Q: The target is the FAD assembly factor SdhE from unclassified Gammaproteobacteria: MTGKPNSRQLSKNRLYWRCRRGMLELDYLLQNYLHKHYESFTPADMMAFEKLLDTPDALLLEYLMGRSTSVDPVIRDVIQKVRAAITH

The starting design is a 93-residue minibinder: SKLAIKNAKKVLKLVEKKDKKKSIKFVKKIIKEYEKYEENGGEEIEGGYDPGDFSFLDNLAYIVLEQLKSEEISERRWEFLRRITKSFLKALQ

Here is the predicted structure of the unmutated complex.
Amino acid sequence: MTGKPNSRQLSKNRLYWRCRRGMLELDYLLQNYLHKHYESFTPADMMAFEKLLDTPDALLLEYLMGRSTSVDPVIRDVIQKVRAAITH
Amino acid sequence: SKLAIKNAKKVLKLVEKKDKKKSIKFVKKIIKEYEKYEENGGEEIEGGYDPGDFSFLDNLAYIVLEQLKSEEISERRWEFLRRITKSFLKALQ
């Protein structure tokens, strides 16, 4: 370890900050997924997670609660992965 | 969902009491119930749960179970459990 952040660490830190939505349940679900899976993200995983993070908080919570389902299959897939990361 | 709210309230009571054994037992019951629901293709066999609310309660149950795996549970961890359970409960209401 060089002791200074590299490009990959800076990208993870930026995403981590974007996970902080001010609702503890959202913060936990999003940060848990990022923490457990970031190192194995494909470019498709990165794109999908970034798209999810662009979702407004109220809608994001409804998706994570399963009260609404997105018409976007990319969003549906990453929602399932975020929820599954709690149980795995 | 009235049942999801009821069960999240019971989780809150147990974590407020810092009752590790009863908290673990109760959240394992929630997890088992959700596993059976999933095994049945997500069909509601016994009434009371909305599918999304049930999944959300199941997530809370796993969070509680994970945080209580240690032999010793710090006061800070009990406080976190109270806060996260309250957040989940607020979202369910």

Where do the two meet?

A: Binder helices 3 and 4 lie against a mostly helical site. The target offers hydrophobic surface at L24, Y28, L61, M65 and I86, charges at E25, R83 and the loop residue R67, and a polar side chain at T87. All structures and binding effects here are a model's presumably reasonable estimates, not measurements.

Q: The first trial is A91N, in helix 4. What happens?

A: It is predicted to diminish binding. Binder A91 rests against the target's L61 and M65, and its backbone hydrogen bonds to target R67. The variant has no reliable modelled placement, but the larger, polar asparagine plausibly suits those greasy neighbours less well than a methyl group does. The starting design stays as the current lead.

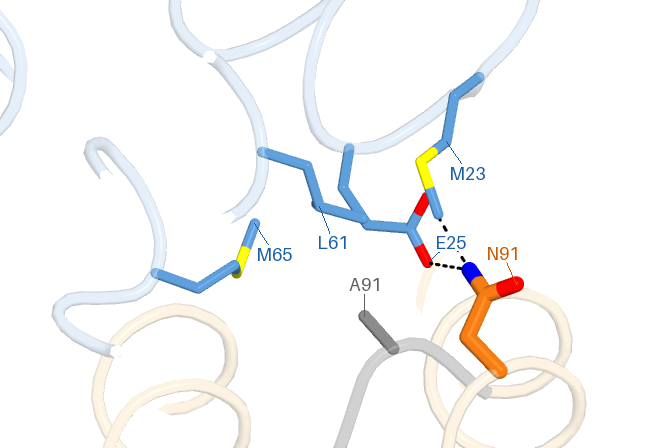
Binder change A91N, with the old side chain in gray, the new one in orange, and target M23, E25, L61 and M65 in blue. Only one of the repeated predictions is pictured each time, with dashes for its possible hydrogen bonds; a bond that most other predictions lack is treated as absent in the text.

Q: What about L92I, next door?

A: This is predicted to diminish binding sharply. Binder L92 touches target M65 and also makes a backbone hydrogen bond to target R67. Isoleucine is similarly hydrophobic but branches closer to the backbone, so shape may be the difficulty, though the variant's pose is too uncertain to tell.

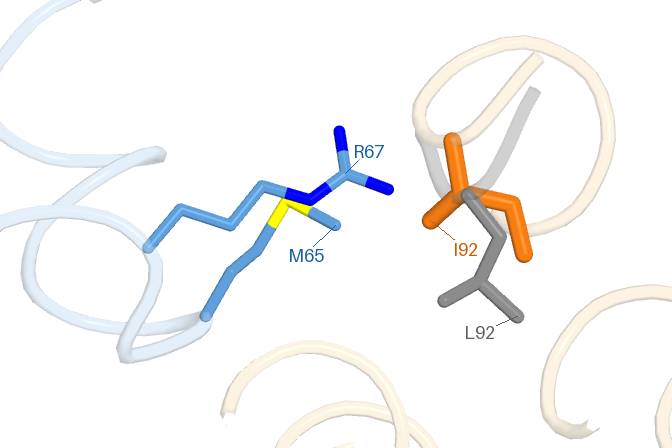
L92I laid onto the earlier design's pose, beside target M65 and R67.

Q: How does I84T, also in helix 4, fare?

A: The prediction is greatly diminished binding. Binder I84 sits against the target's L24 and Y28. Threonine keeps the branching but is smaller and carries a hydroxyl, which probably serves this hydrophobic patch poorly. No dependable pose emerges for it.

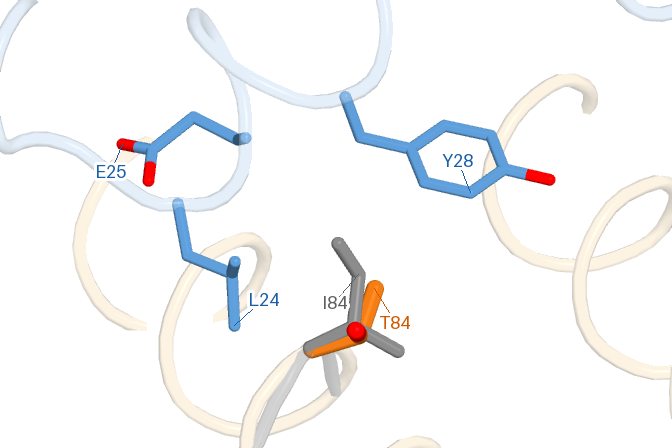
I84T superimposed on the earlier design's pose, with target L24, E25 and Y28.

Q: And D58Y, in helix 3?

A: Binding is predicted to diminish. Binder D58 only grazes target T87, and the tyrosine variant cannot be placed with confidence, so the contacts do not explain this result.

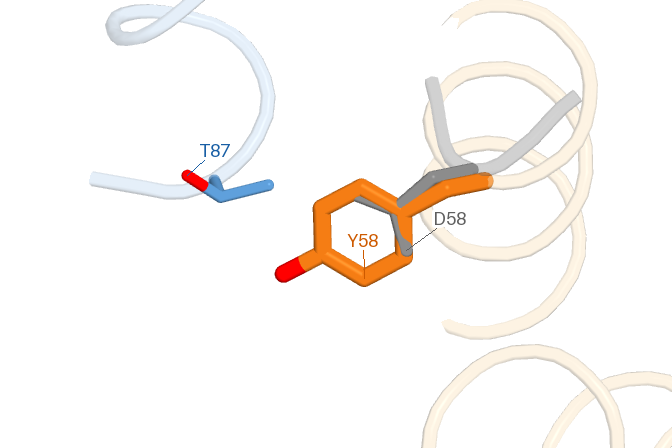
D58Y shown with target T87.

Q: What does I63M do in the same helix?

A: It is expected to diminish binding severely. Binder I63 touches both Y28 and I86 of the target, linking two parts of the site. Methionine is longer and more flexible and may fill that space less snugly, although its own contacts are uncertain.

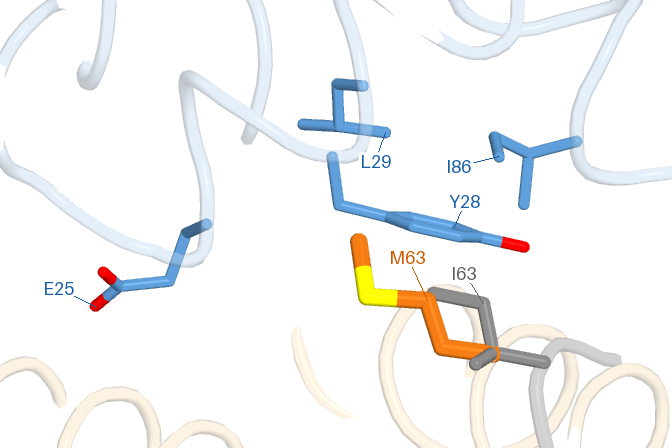
I63M among target E25, Y28, L29 and I86.

Q: Back in helix 4, what comes of S87N?

A: Much diminished binding is predicted. Binder S87 lies against target E25 and hydrogen bonds to it. Asparagine can also donate hydrogen bonds, but its amide may have an unsuitable geometry here. There is no trustworthy pose to check that against.

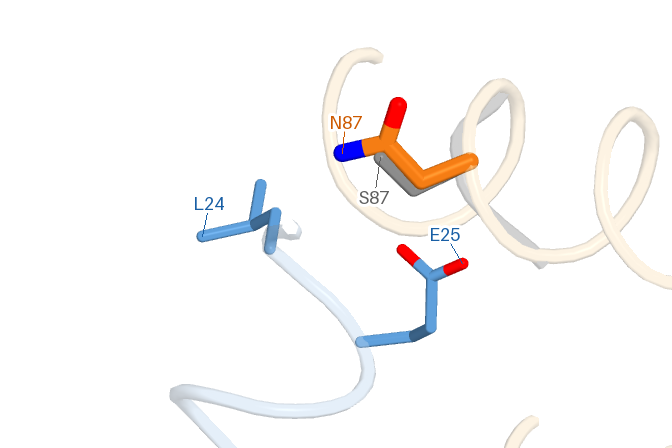
S87N laid onto the earlier design's pose, near target L24 and E25.

Q: What is the outcome for L92Q?

A: It is predicted to diminish binding heavily, and the arrangement of the complex becomes unclear. Glutamine brings a polar amide to where leucine meets target M65. Since isoleucine also does poorly, both leucine's shape and its hydrophobicity seem to matter in the starting design.

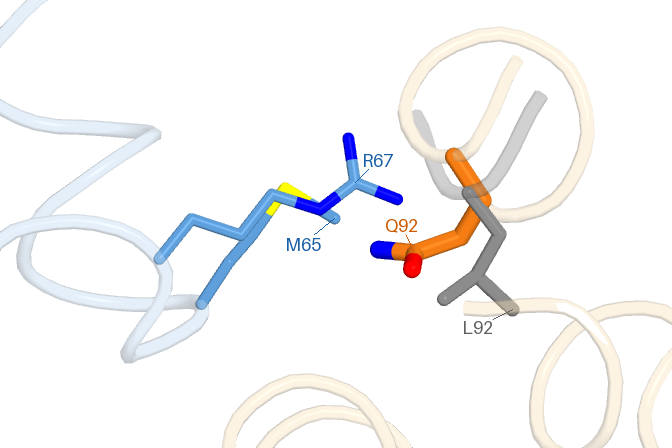
L92Q overlaid on the earlier design's pose, with target M65 and R67.

Q: What about D53F, in helix 3?

A: This change is predicted to diminish binding greatly. Binder D53 forms a salt bridge with target R67. The variant has no settled pose, but an uncharged ring cannot make that bridge, which is the likely cost.

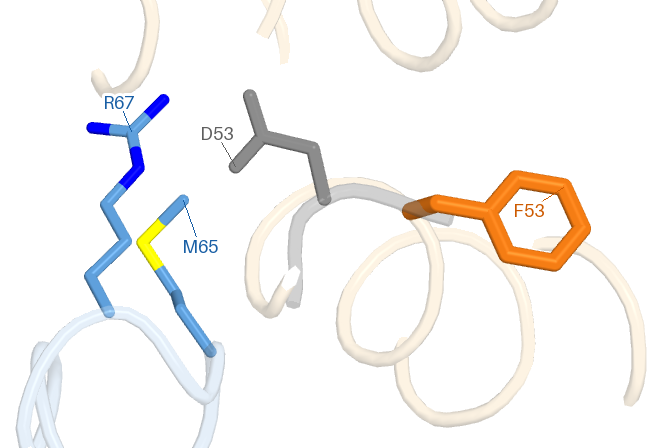
D53F placed on the earlier design's pose, beside target M65 and R67.

Q: How does I84L compare with the current lead?

A: It is predicted to diminish binding, though less than I84T. Leucine keeps the hydrophobic bulk that isoleucine presents to target L24 and Y28, but distributes it differently. Its placement is uncertain, yet the two trials suggest that both greasiness and shape count here.

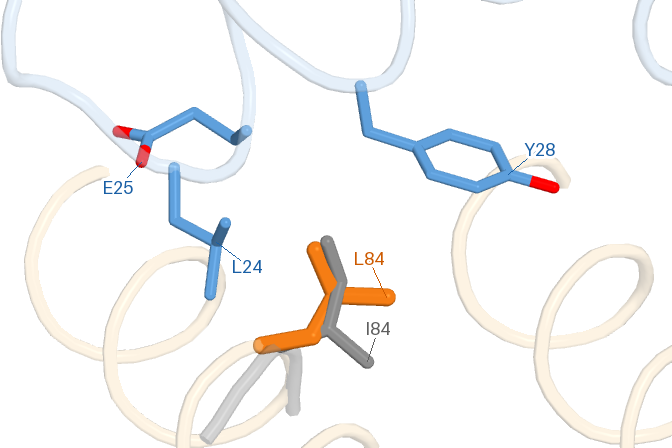
I84L with target L24, E25 and Y28.

Q: And D53L?

A: Predicted binding is sharply diminished. Leucine is closer to aspartate in size than phenylalanine is, but it likewise has no charge to offer target R67 and yields no reliable pose. The starting design is still the current lead.

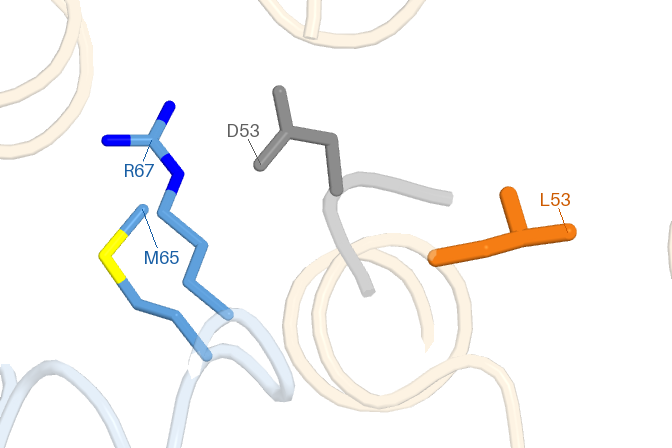
D53L laid onto the earlier design's pose, with target M65 and R67.

Q: What happens with N59I, in helix 3?

A: It is predicted to boost binding. Binder N59 touches target I86, while isoleucine reaches both I86 and target R83. A nonpolar side chain probably makes a better neighbour for I86 and for the carbon stem of that arginine. N59I is carried forward in the current lead.

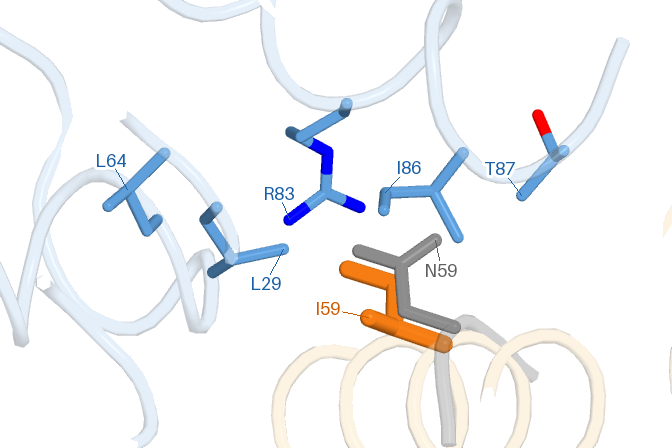
N59I among target L29, L64, R83, I86 and T87.

Q: What about Y62L, a turn further along?

A: That is predicted to diminish binding. Leucine keeps the tyrosine's contact with target T87, but other contacts shift. Binder S55 gains a hydrogen bond to the backbone of target M65, binder I59 meets that methionine too, and binder F56 meets target R67. Meanwhile binder A91 loses touch with target M65, and binder L92 loses its backbone hydrogen bond to target R67. The exchange appears unfavorable overall, and Y62 stays.

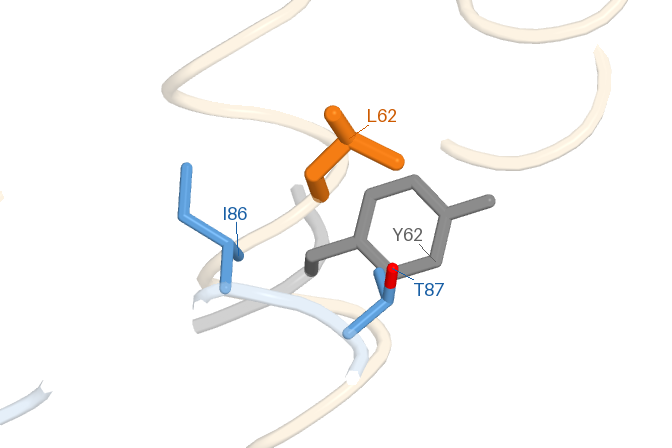
Y62L beside target I86 and T87.

Q: How does S87R turn out?

A: A boost in binding is predicted. In the current lead, binder S87 only brushes the target's L24 and E25. Arginine lies along E25 and forms a salt bridge with it. Its reach and positive charge, which asparagine lacks, probably account for the difference between the two changes here. S87R joins N59I in the current lead.

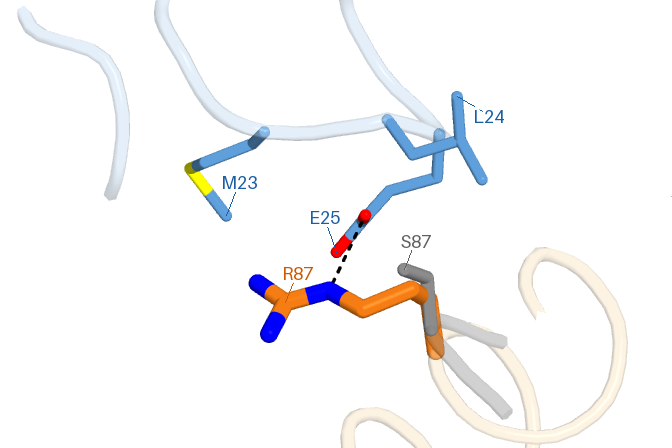
S87R with target M23, L24 and E25.

Q: What does Y62Q do?

A: It is expected to diminish binding. Binder Y62 now touches the target's I86 and T87, and glutamine touches both as well, so the partners alone give no explanation. Given the leucine result, the broad aromatic ring may cover this surface better than either replacement. The tyrosine is kept.

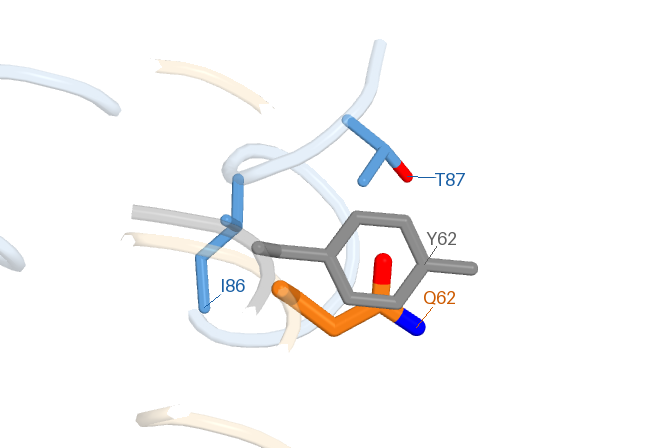
Y62Q next to target I86 and T87.

Q: And G52A, in helix 3?

A: This is predicted to boost binding. Binder G52 makes only glancing contact with target M65 and G66, whereas alanine settles against the target's loop at G66 and R67. The methyl group adds surface and may also steady the helix, since alanine favors helices more than glycine does. The current lead takes on G52A.

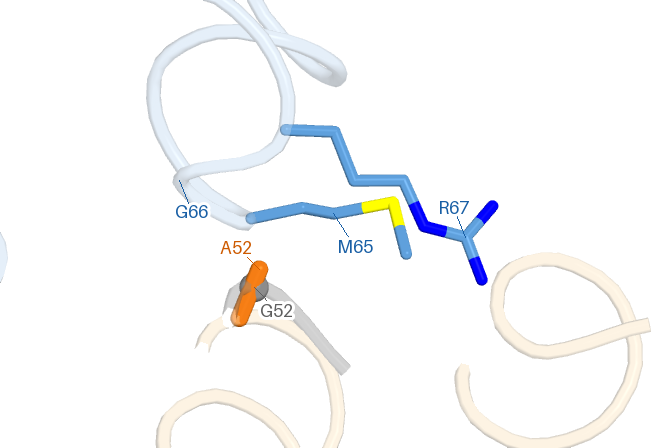
G52A beside target M65, G66 and R67.

Q: What comes of D53V on that background?

A: Binding is predicted to diminish steeply. The salt bridge to target R67 disappears, and valine finds no lasting partner on the target. Binder L92 also loses its backbone hydrogen bond to that arginine, and a new hydrogen bond from binder Q67 to target Y28 apparently cannot compensate. All three hydrophobic replacements point to the value of the negative charge, and D53 stays.

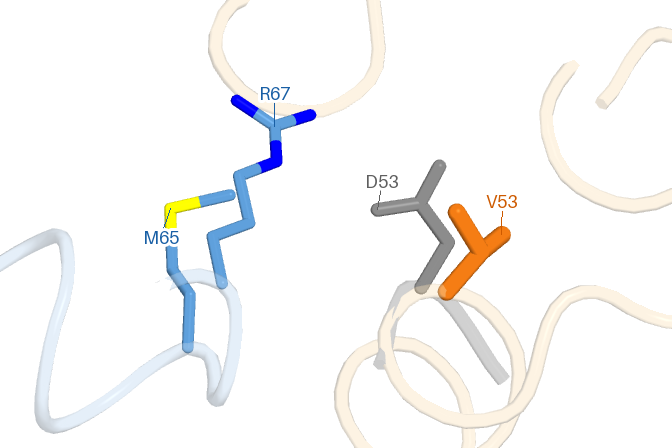
D53V with target M65 and R67.

Q: What about F56Y, in helix 3?

A: Predicted binding is essentially unchanged. Either ring rests against target M65, and binder I84 picks up a contact with target E25. The added hydroxyl seems to contribute little, so the current lead stands.

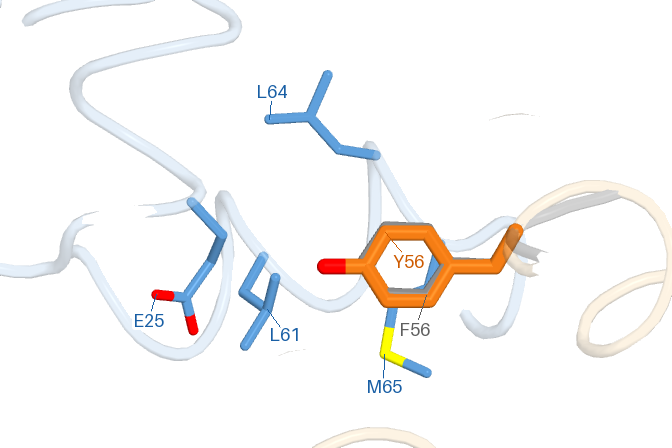
F56Y among target E25, L61, L64 and M65.

Q: And F56L?

A: Leucine is predicted to boost binding. It keeps the contact with target M65, while binder F88 moves from target E25 to M65 and binder Q67 gains a hydrogen bond to target Y28. Binder A52 gives up its close fit against target G66 and R67. The smaller side chain may let the helices settle differently around the methionine, which neither aromatic ring would allow. F56L is kept.

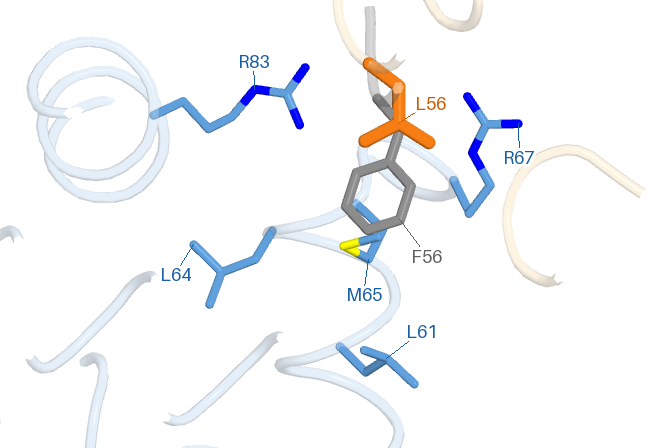
F56L with target L61, L64, M65, R67 and R83.

Q: Which design comes out best overall?

A: The one carrying G52A/F56L/N59I/S87R. Together these changes are predicted to boost binding greatly over the start, and the interface is modelled with confidence.

Its sequence is: SKLAIKNAKKVLKLVEKKDKKKSIKFVKKIIKEYEKYEENGGEEIEGGYDPADFSLLDILAYIVLEQLKSEEISERRWEFLRRITKRFLKALQ

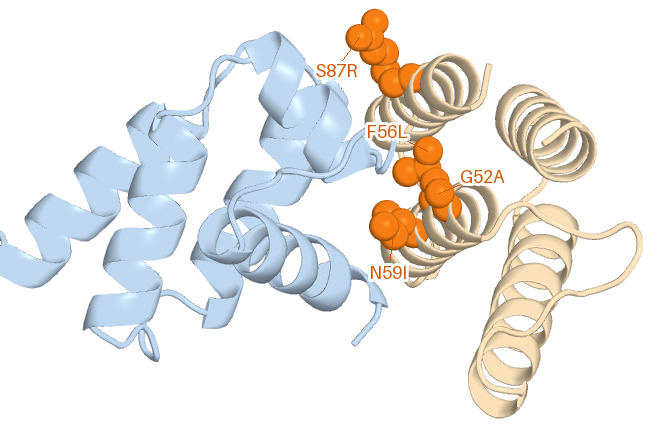
The whole final complex, with the target in pale blue, the binder in pale orange and the side chains of G52A/F56L/N59I/S87R as orange spheres.

Q: What does this target want from a binder?

A: The predictions favor closely fitted hydrophobic contacts supported by two salt bridges. Binder I63, F80 and I84 cover the target patch around L24 and Y28, with isoleucine preferred to the alternatives tried at 63 and 84. Binder I59, Y62 and I63 gather around target I86, where a nonpolar residue at 59 and the aromatic ring at 62 do best. Target M65 is met by binder L56, F88 and A91, with leucine favored over a ring at 56.

For the salt bridges, the predictions favor aspartate at binder position 53, facing target R67, and arginine at binder position 87, facing target E25. Alanines at binder positions 52 and 91 suit the space beside target R67, and both make backbone hydrogen bonds to it. Binder S55 and Q67 hydrogen bond to target R83 and Y28 respectively, though no trial tests them directly.

The changes to avoid in the binder, by these predictions, are hydrophobic replacements for D53, threonine at 84, asparagine at 87 or 91, and tyrosine at 58. Binder L92 is also best left alone, since both replacements do poorly in the starting design, even though it is not among the final contacts. Swaps that look conservative, such as I63M, I84L and L92I, deserve caution, because this site appears to select for side-chain shape as well as hydrophobicity.